The binder, a nanobody, covers a patch of helix, strand and C-terminal loop on a DUF1330 domain-containing protein from Roseobacteraceae. Every structure and outcome here comes from computation, not measurement.

Target: MVFRVTVHLWQTPGAARAFRQFEDQAMEIMRGYGAEITVEVPEGAEVPDEIHHLTFPSPAEFTAYRLDHRLQDLAPLREQGVQKTALFWPDGPPEA

Starting binder: EVQLQASGGGLVQAGGSLRLSCAASRSISRIIVSGWYRQAPGKQRELVASILGDGDTNYPDSVKGRFAISRDNAENTVYLQMNSLKPEDTAVYYCNTFDEEGNDFWGQGTQVTVSS

Here is the predicted structure of the unmutated complex.
Amino acid sequence: MVFRVTVHLWQTPGAARAFRQFEDQAMEIMRGYGAEITVEVPEGAEVPDEIHHLTFPSPAEFTAYRLDHRLQDLAPLREQGVQKTALFWPDGPPEA
Amino acid sequence: EVQLQASGGGLVQAGGSLRLSCAASRSISRIIVSGWYRQAPGKQRELVASILGDGDTNYPDSVKGRFAISRDNAENTVYLQMNSLKPEDTAVYYCNTFDEEGNDFWGQGTQVTVSS
Repeated sequence: MVFRVTVHLWQTPGAARAFRQFEDQAMEIMRGYGAEITVEVPEGAEVPDEIHHLTFPSPAEFTAYRLDHRLQDLAPLREQGVQKTALFWPDGPPEA
Repeated sequence: EVQLQASGGGLVQAGGSLRLSCAASRSISRIIVSGWYRQAPGKQRELVASILGDGDTNYPDSVKGRFAISRDNAENTVYLQMNSLKPEDTAVYYCNTFDEEGNDFWGQGTQVTVSS
């Protein structure tokens, strides 16, 4: 059963390089777990800078992605580049 | 920056009990799930217990009925009560909290050793 996550992302002002570096590396790790990724760039005031629609083959692959130490190693870059995120769960939140 | 501090590990005889604590350096808002994982030498890290933001808990069969996870929001702390410990419970135990912003916070490991 596929597992979907929708992510709204806001870039830290002035940190476009860090934002892009983090997102590109995180997406590469996700793809290693079989994720399909669609990126939407909405227009308008007070909208996210990017919306990512993620589809993992199952909840297990999403959990494995989260537990990958390479993602943990990216935490300082995420802190620098990503001001805020919001997660949405079309199929309900993960159990663990 | 939030940091998790895991503590409470140690050496205990089979049949004994330990209580692990995972204290956050500050409040984490909008938690999706907190959990305890363990890793024995040469094995993959495995889930031991999880607790959702709404309080629902989950356990693998290997520990169900013996382990209990709980959360104290006033103390910013998640606990793992481990009863009826067996030598096969010997591992390094790690805590984790995953929030609605997609942050995964990890504690450093605490060693649990159960002797015969």

Numbering is sequential along each chain, and swaps are always in the binder. Initially, its CDR3 meets target R66, R78 and the strand at T85 to L87, while its framework rests against target L67.

## Design 1

Q: Binder G55 and N58 in CDR2 have no steady partners, while D104 in CDR3 salt-bridges target R66. Would G55→Y + N58→H + D104→S make a stronger or weaker candidate?

A: Much stronger, the prediction says, and it becomes the current lead. Y55 meets target A96, H58 meets target A60, and S104 hydrogen-bonds to target R66. The pose shifts, bringing binder V33 and L47 against target L67 while some earlier contacts lapse. The new packing may help, but no single swap can be credited.

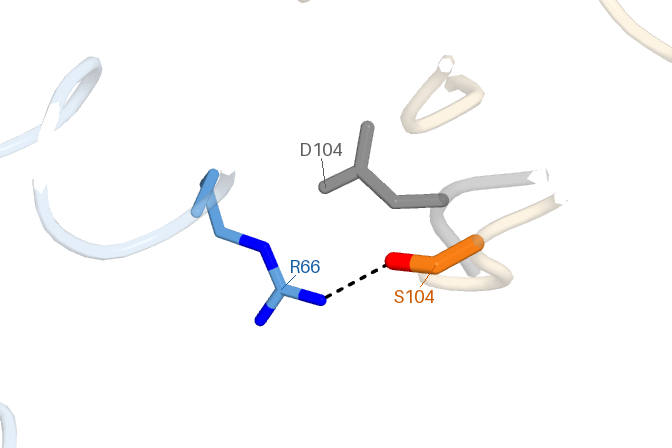
D104→S beside target R66, with the old side chain gray, the new orange and target residues blue. Throughout, dashed lines are the polar contacts of just the one model drawn; the description keeps to bonds found in a majority of the models.

## Design 2

Q: Binder D54 grazes target E95 and A96, G102's backbone hydrogen-bonds to target R78, and S104 bonds to target R66. Does D54→L + G102→S + S104→E help or hurt?

A: It hurts predicted binding badly. All three newcomers only brush the target, and binder N103 also loses its bond to target R78. Losing these arginine bonds probably matters.

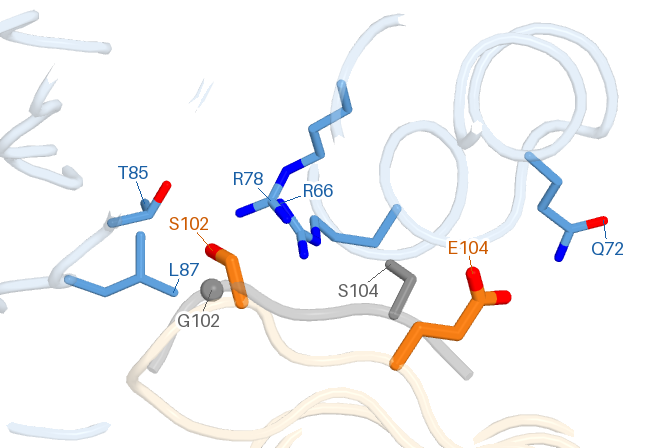
G102→S + S104→E near target R66, Q72 and R78.

## Design 3

Q: Might G102→L alone, replacing the CDR3 glycine bonded to target R78, be expected to bind more poorly?

A: Yes, poorer binding is expected. Leucine rests against target R66, T85 and L87, but the glycine's bond disappears, as does binder E101's backbone bond to target T85. A side chain here seems to disturb the loop's fit.

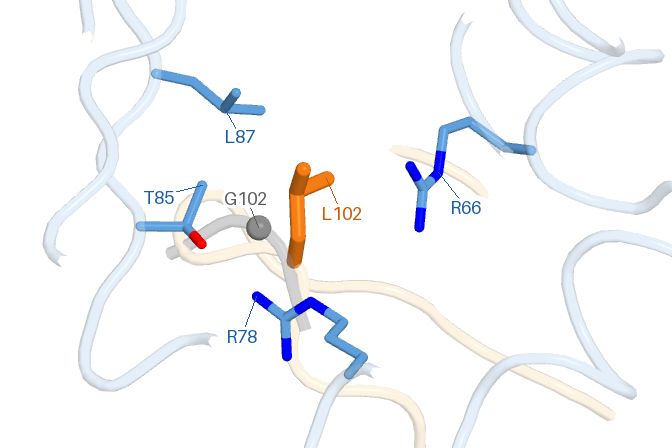
G102→L among target R66, R78, T85 and L87.

## Design 4

Q: Binder G35 grazes target L67, E100 grazes target L87, and F98 lies against target F62, R66 and L87. How does G35→W + F98→M + E100→L affect recognition?

A: Predicted recognition suffers greatly. The binder docks differently, with W35 on target L87 and W89, M98 on target F3 and F62, and L100 on target L67. Tryptophan's bulk may be incompatible with the earlier pose, though it is not tested alone.

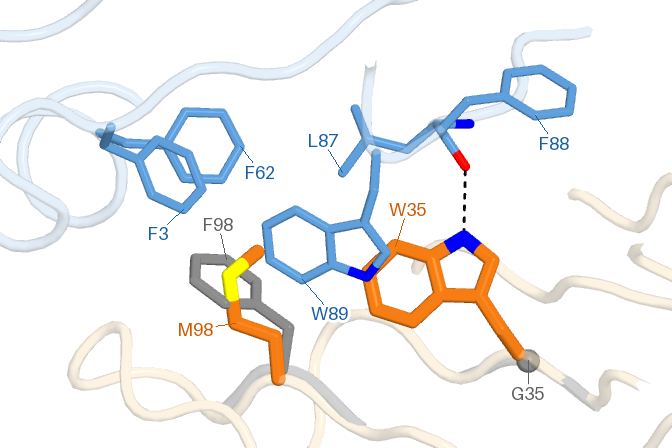
F98→M + G35→W near target F3, F62, L87 and W89, with the old binder overlaid on the new pose.

## Design 5

Q: Binder V33 in CDR1 nestles against target F62, T63, R66 and L67, N96 touches target L67, and G102 bonds to target R78. Would V33→Q + N96→E + G102→D be stronger or weaker?

A: Far weaker, by prediction, with no reliable docking. Polar and charged groups may be poor partners for the greasy surface around target F62 and L67.

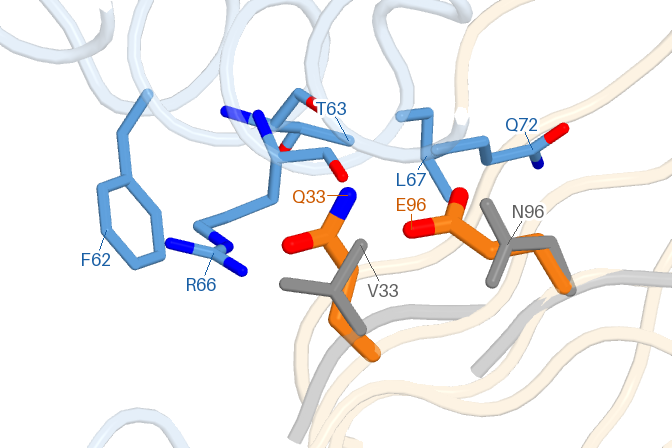
V33→Q + N96→E near target F62, R66 and L67, overlaid on the earlier pose.

## Design 6

Q: Binder S50 in CDR2 lightly touches target T63 and L67. Does S50→I help or hurt?

A: It hurts severely in the model, which cannot place the binder confidently. Even beside a leucine, a larger hydrophobic side chain may simply lack room.

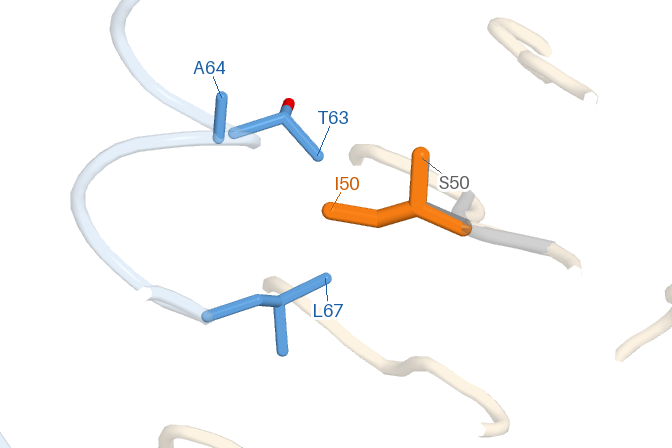
S50→I near target T63, A64 and L67, overlaid on the earlier pose.

## Design 7

Q: Binder D56 in CDR2 only skims target P59. Might D56→H bind more poorly?

A: Yes, weaker binding is predicted. Histidine skims target P94 instead, and such faint contacts do not explain the decline.

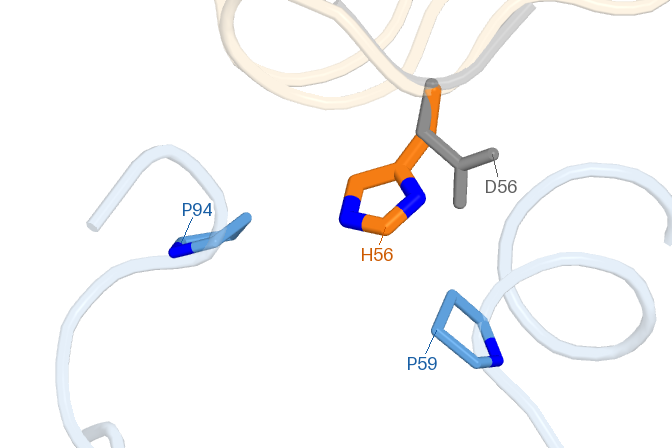
D56→H with target P59 and P94.

## Design 8

Q: Binder S104 hydrogen-bonds to target R66. Could you help me understand how S104→Y affects recognition?

A: Computed recognition suffers badly. Tyrosine lies against target Q72, giving up the arginine bond, and binder E101 loses its bond to target T85. A short polar side chain seems better placed to meet the arginine.

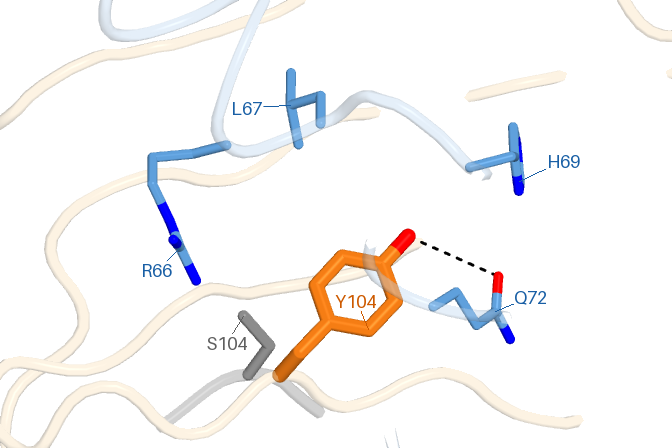
S104→Y near target R66 and Q72.

## Design 9

Q: Binder I32 rests on target W89, S50 grazes target T63 and L67, and N103 bonds to target R78. Would I32→H + S50→F + N103→S be stronger or weaker?

A: Much weaker, the model suggests, and no dependable pose emerges. Crowding at binder position 50 would fit the isoleucine result, but the other swaps may contribute.

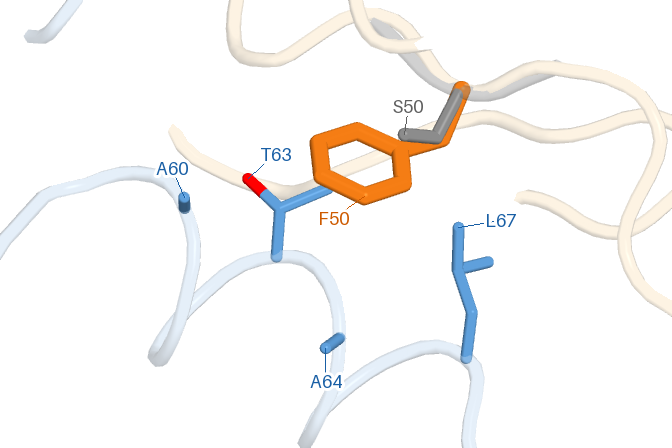
S50→F near target T63 and L67, overlaid on the earlier pose.

## Design 10

Q: Binder Y55 sits against A96, the target's last residue. Does Y55→R help or hurt?

A: It helps predicted binding, and this becomes the current lead. Arginine touches the same target residue, so the contacts leave the gain unexplained.

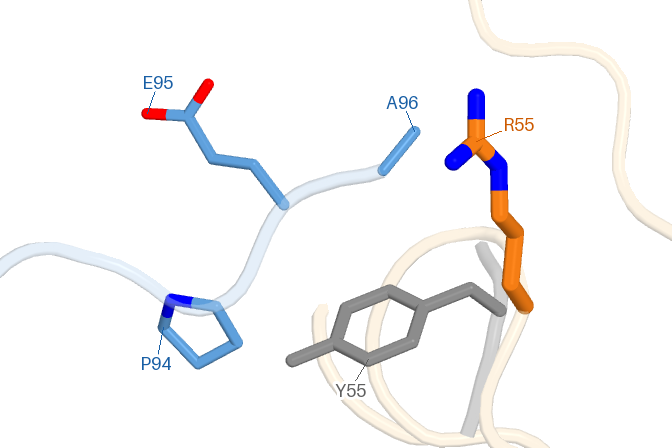
Y55→R beside target P94, E95 and A96.

## Design 11

Q: Binder I32 leans on target W89, D54 now rests on target A96, and N96 grazes target L67. Might I32→Q + D54→N + N96→D bind more poorly?

A: Yes, far poorer binding is expected, and the placement becomes uncertain. Taking a hydrophobic partner from the target's tryptophan could be costly, as could putting charge beside its leucine.

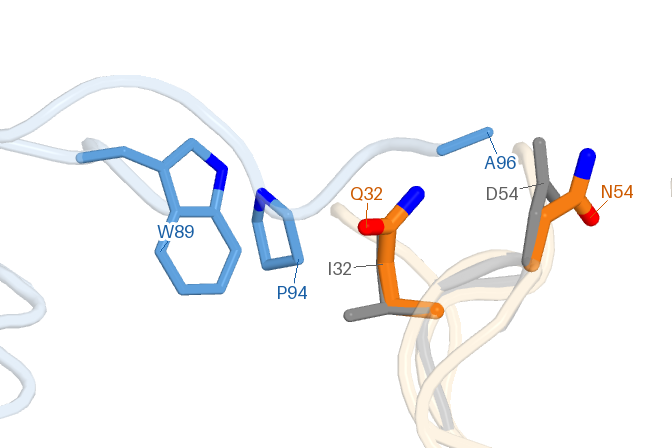
I32→Q + D54→N near target W89, P94 and A96, overlaid on the earlier pose.

## Design 12

Q: Binder D56 still just brushes target P59. What does D56→T do to recognition?

A: Predicted recognition suffers sharply, leaving no trustworthy pose. With histidine also unfavorable, aspartate may support CDR2's shape, something its target contacts cannot show.

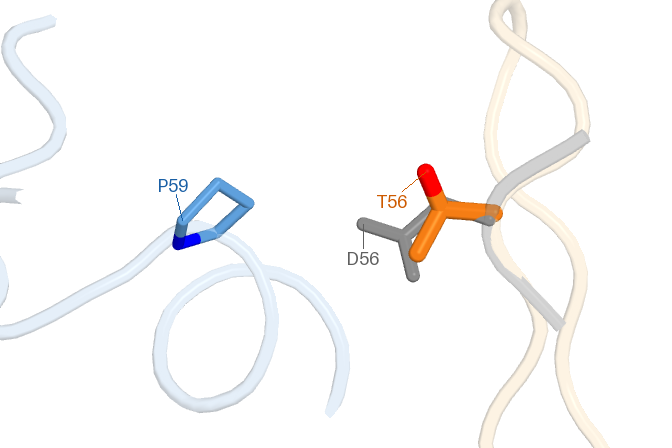
D56→T beside target P59.

## Design 13

Q: Binder G102 keeps its backbone bond to target R78. Would G102→D alone be a stronger or weaker candidate?

A: Far weaker, as computed. Aspartate forms salt bridges with target R66 and R78, yet binder N103 loses its bond to target R78, and framework R45 and W106 lose contacts with target Q72 and A75. As with leucine, preserving the glycine loop's fit seems to outweigh new contacts.

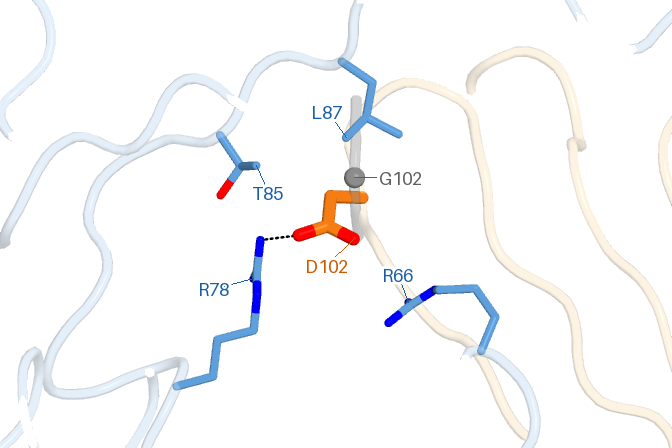
G102→D among target R66, R78, T85 and L87.

## Design 14

Q: Binder S34, G53 and D56 lightly touch target L67, P94 and P59, respectively. Does S34→Y + G53→E + D56→I help or hurt?

A: It hurts the predicted binding heavily, and no convincing complex forms. Losing the aspartate might suffice, although the two enlarged neighbors of the interface could also crowd it.

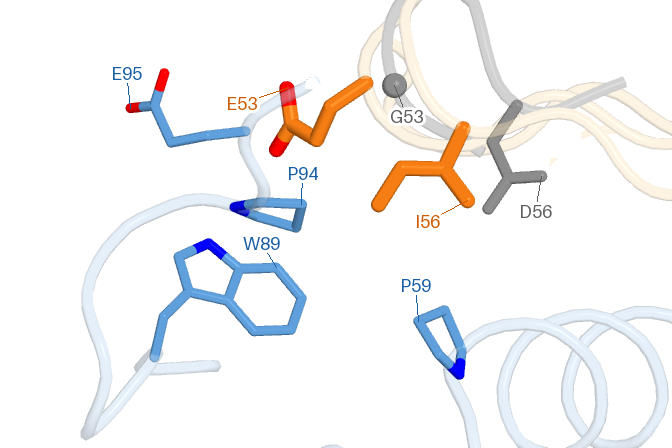
D56→I + G53→E near target P59, W89, P94 and E95.

## Design 15

Q: Binder R55 rests against target A96. Might R55→K bind more poorly?

A: No; predicted binding is similar, and the current lead stays. Lysine has no steady target partner, suggesting that this contact is dispensable.

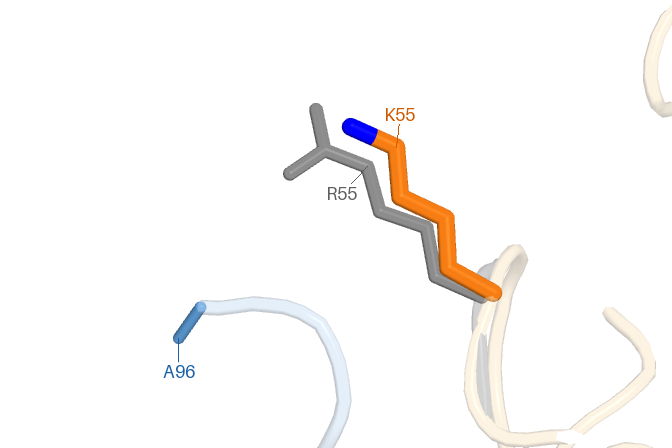
R55→K near target A96.

## Design 16

Q: Binder L52 in CDR2 nestles among target F3, P59, F62 and P94. I wonder how L52→V affects recognition.

A: Recognition suffers greatly in the prediction, with no well-defined pose. Valine is also hydrophobic, but is probably too short to fill this cluster of rings.

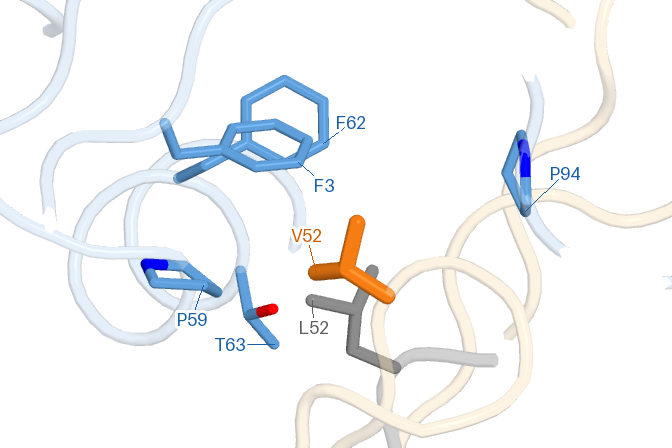
L52→V among target F3, P59, F62 and P94.

## Design 17

Q: Would R55→I, replacing the binder arginine against target A96, make a stronger or weaker candidate?

A: Neither; it is predicted to be about equivalent, so arginine stays. Isoleucine also touches target A96, and its showing suggests that positive charge is unnecessary here.

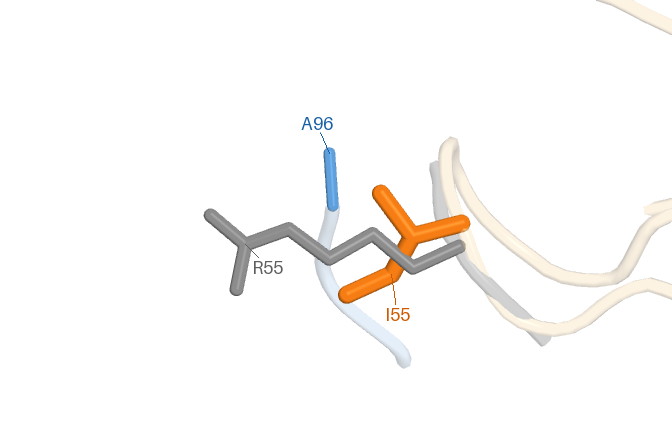
R55→I beside target A96.

## What the target wants

The best overall is design 10, carrying G55→R + N58→H + D104→S. It has a confidently modelled interface and is predicted to bind far better than the start.

Final binder: EVQLQASGGGLVQAGGSLRLSCAASRSISRIIVSGWYRQAPGKQRELVASILGDRDTHYPDSVKGRFAISRDNAENTVYLQMNSLKPEDTAVYYCNTFDEEGNSFWGQGTQVTVSS

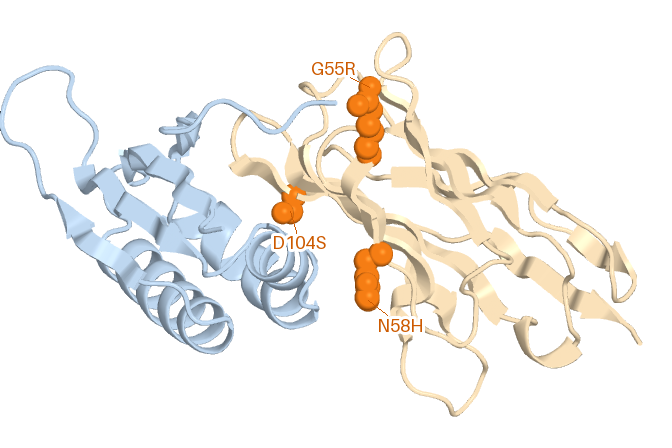
The final complex, with the target pale blue, the binder pale orange and changed side chains as orange spheres.

The predictions favor hydrophobic side chains that fit closely: binder L52 among target F3, P59, F62 and P94, V33 and F98 against target F62 and R66, and I32 on target W89. Of these, only leucine is tested by a lone swap. Framework L47, R45 and W106 extend the interface across target L67, Q72 and A75.

In CDR3, they favor a hydrogen-bonding run: E101's backbone to target T85, G102 and N103 to target R78, and a small polar S104 to target R66. Binder position 55 is permissive, accepting arginine, lysine or isoleucine about equally.

The predictions argue against enlarging binder S50 or S104, shortening L52, replacing the lightly touching D56, or giving G102 a side chain, even one that gains salt bridges.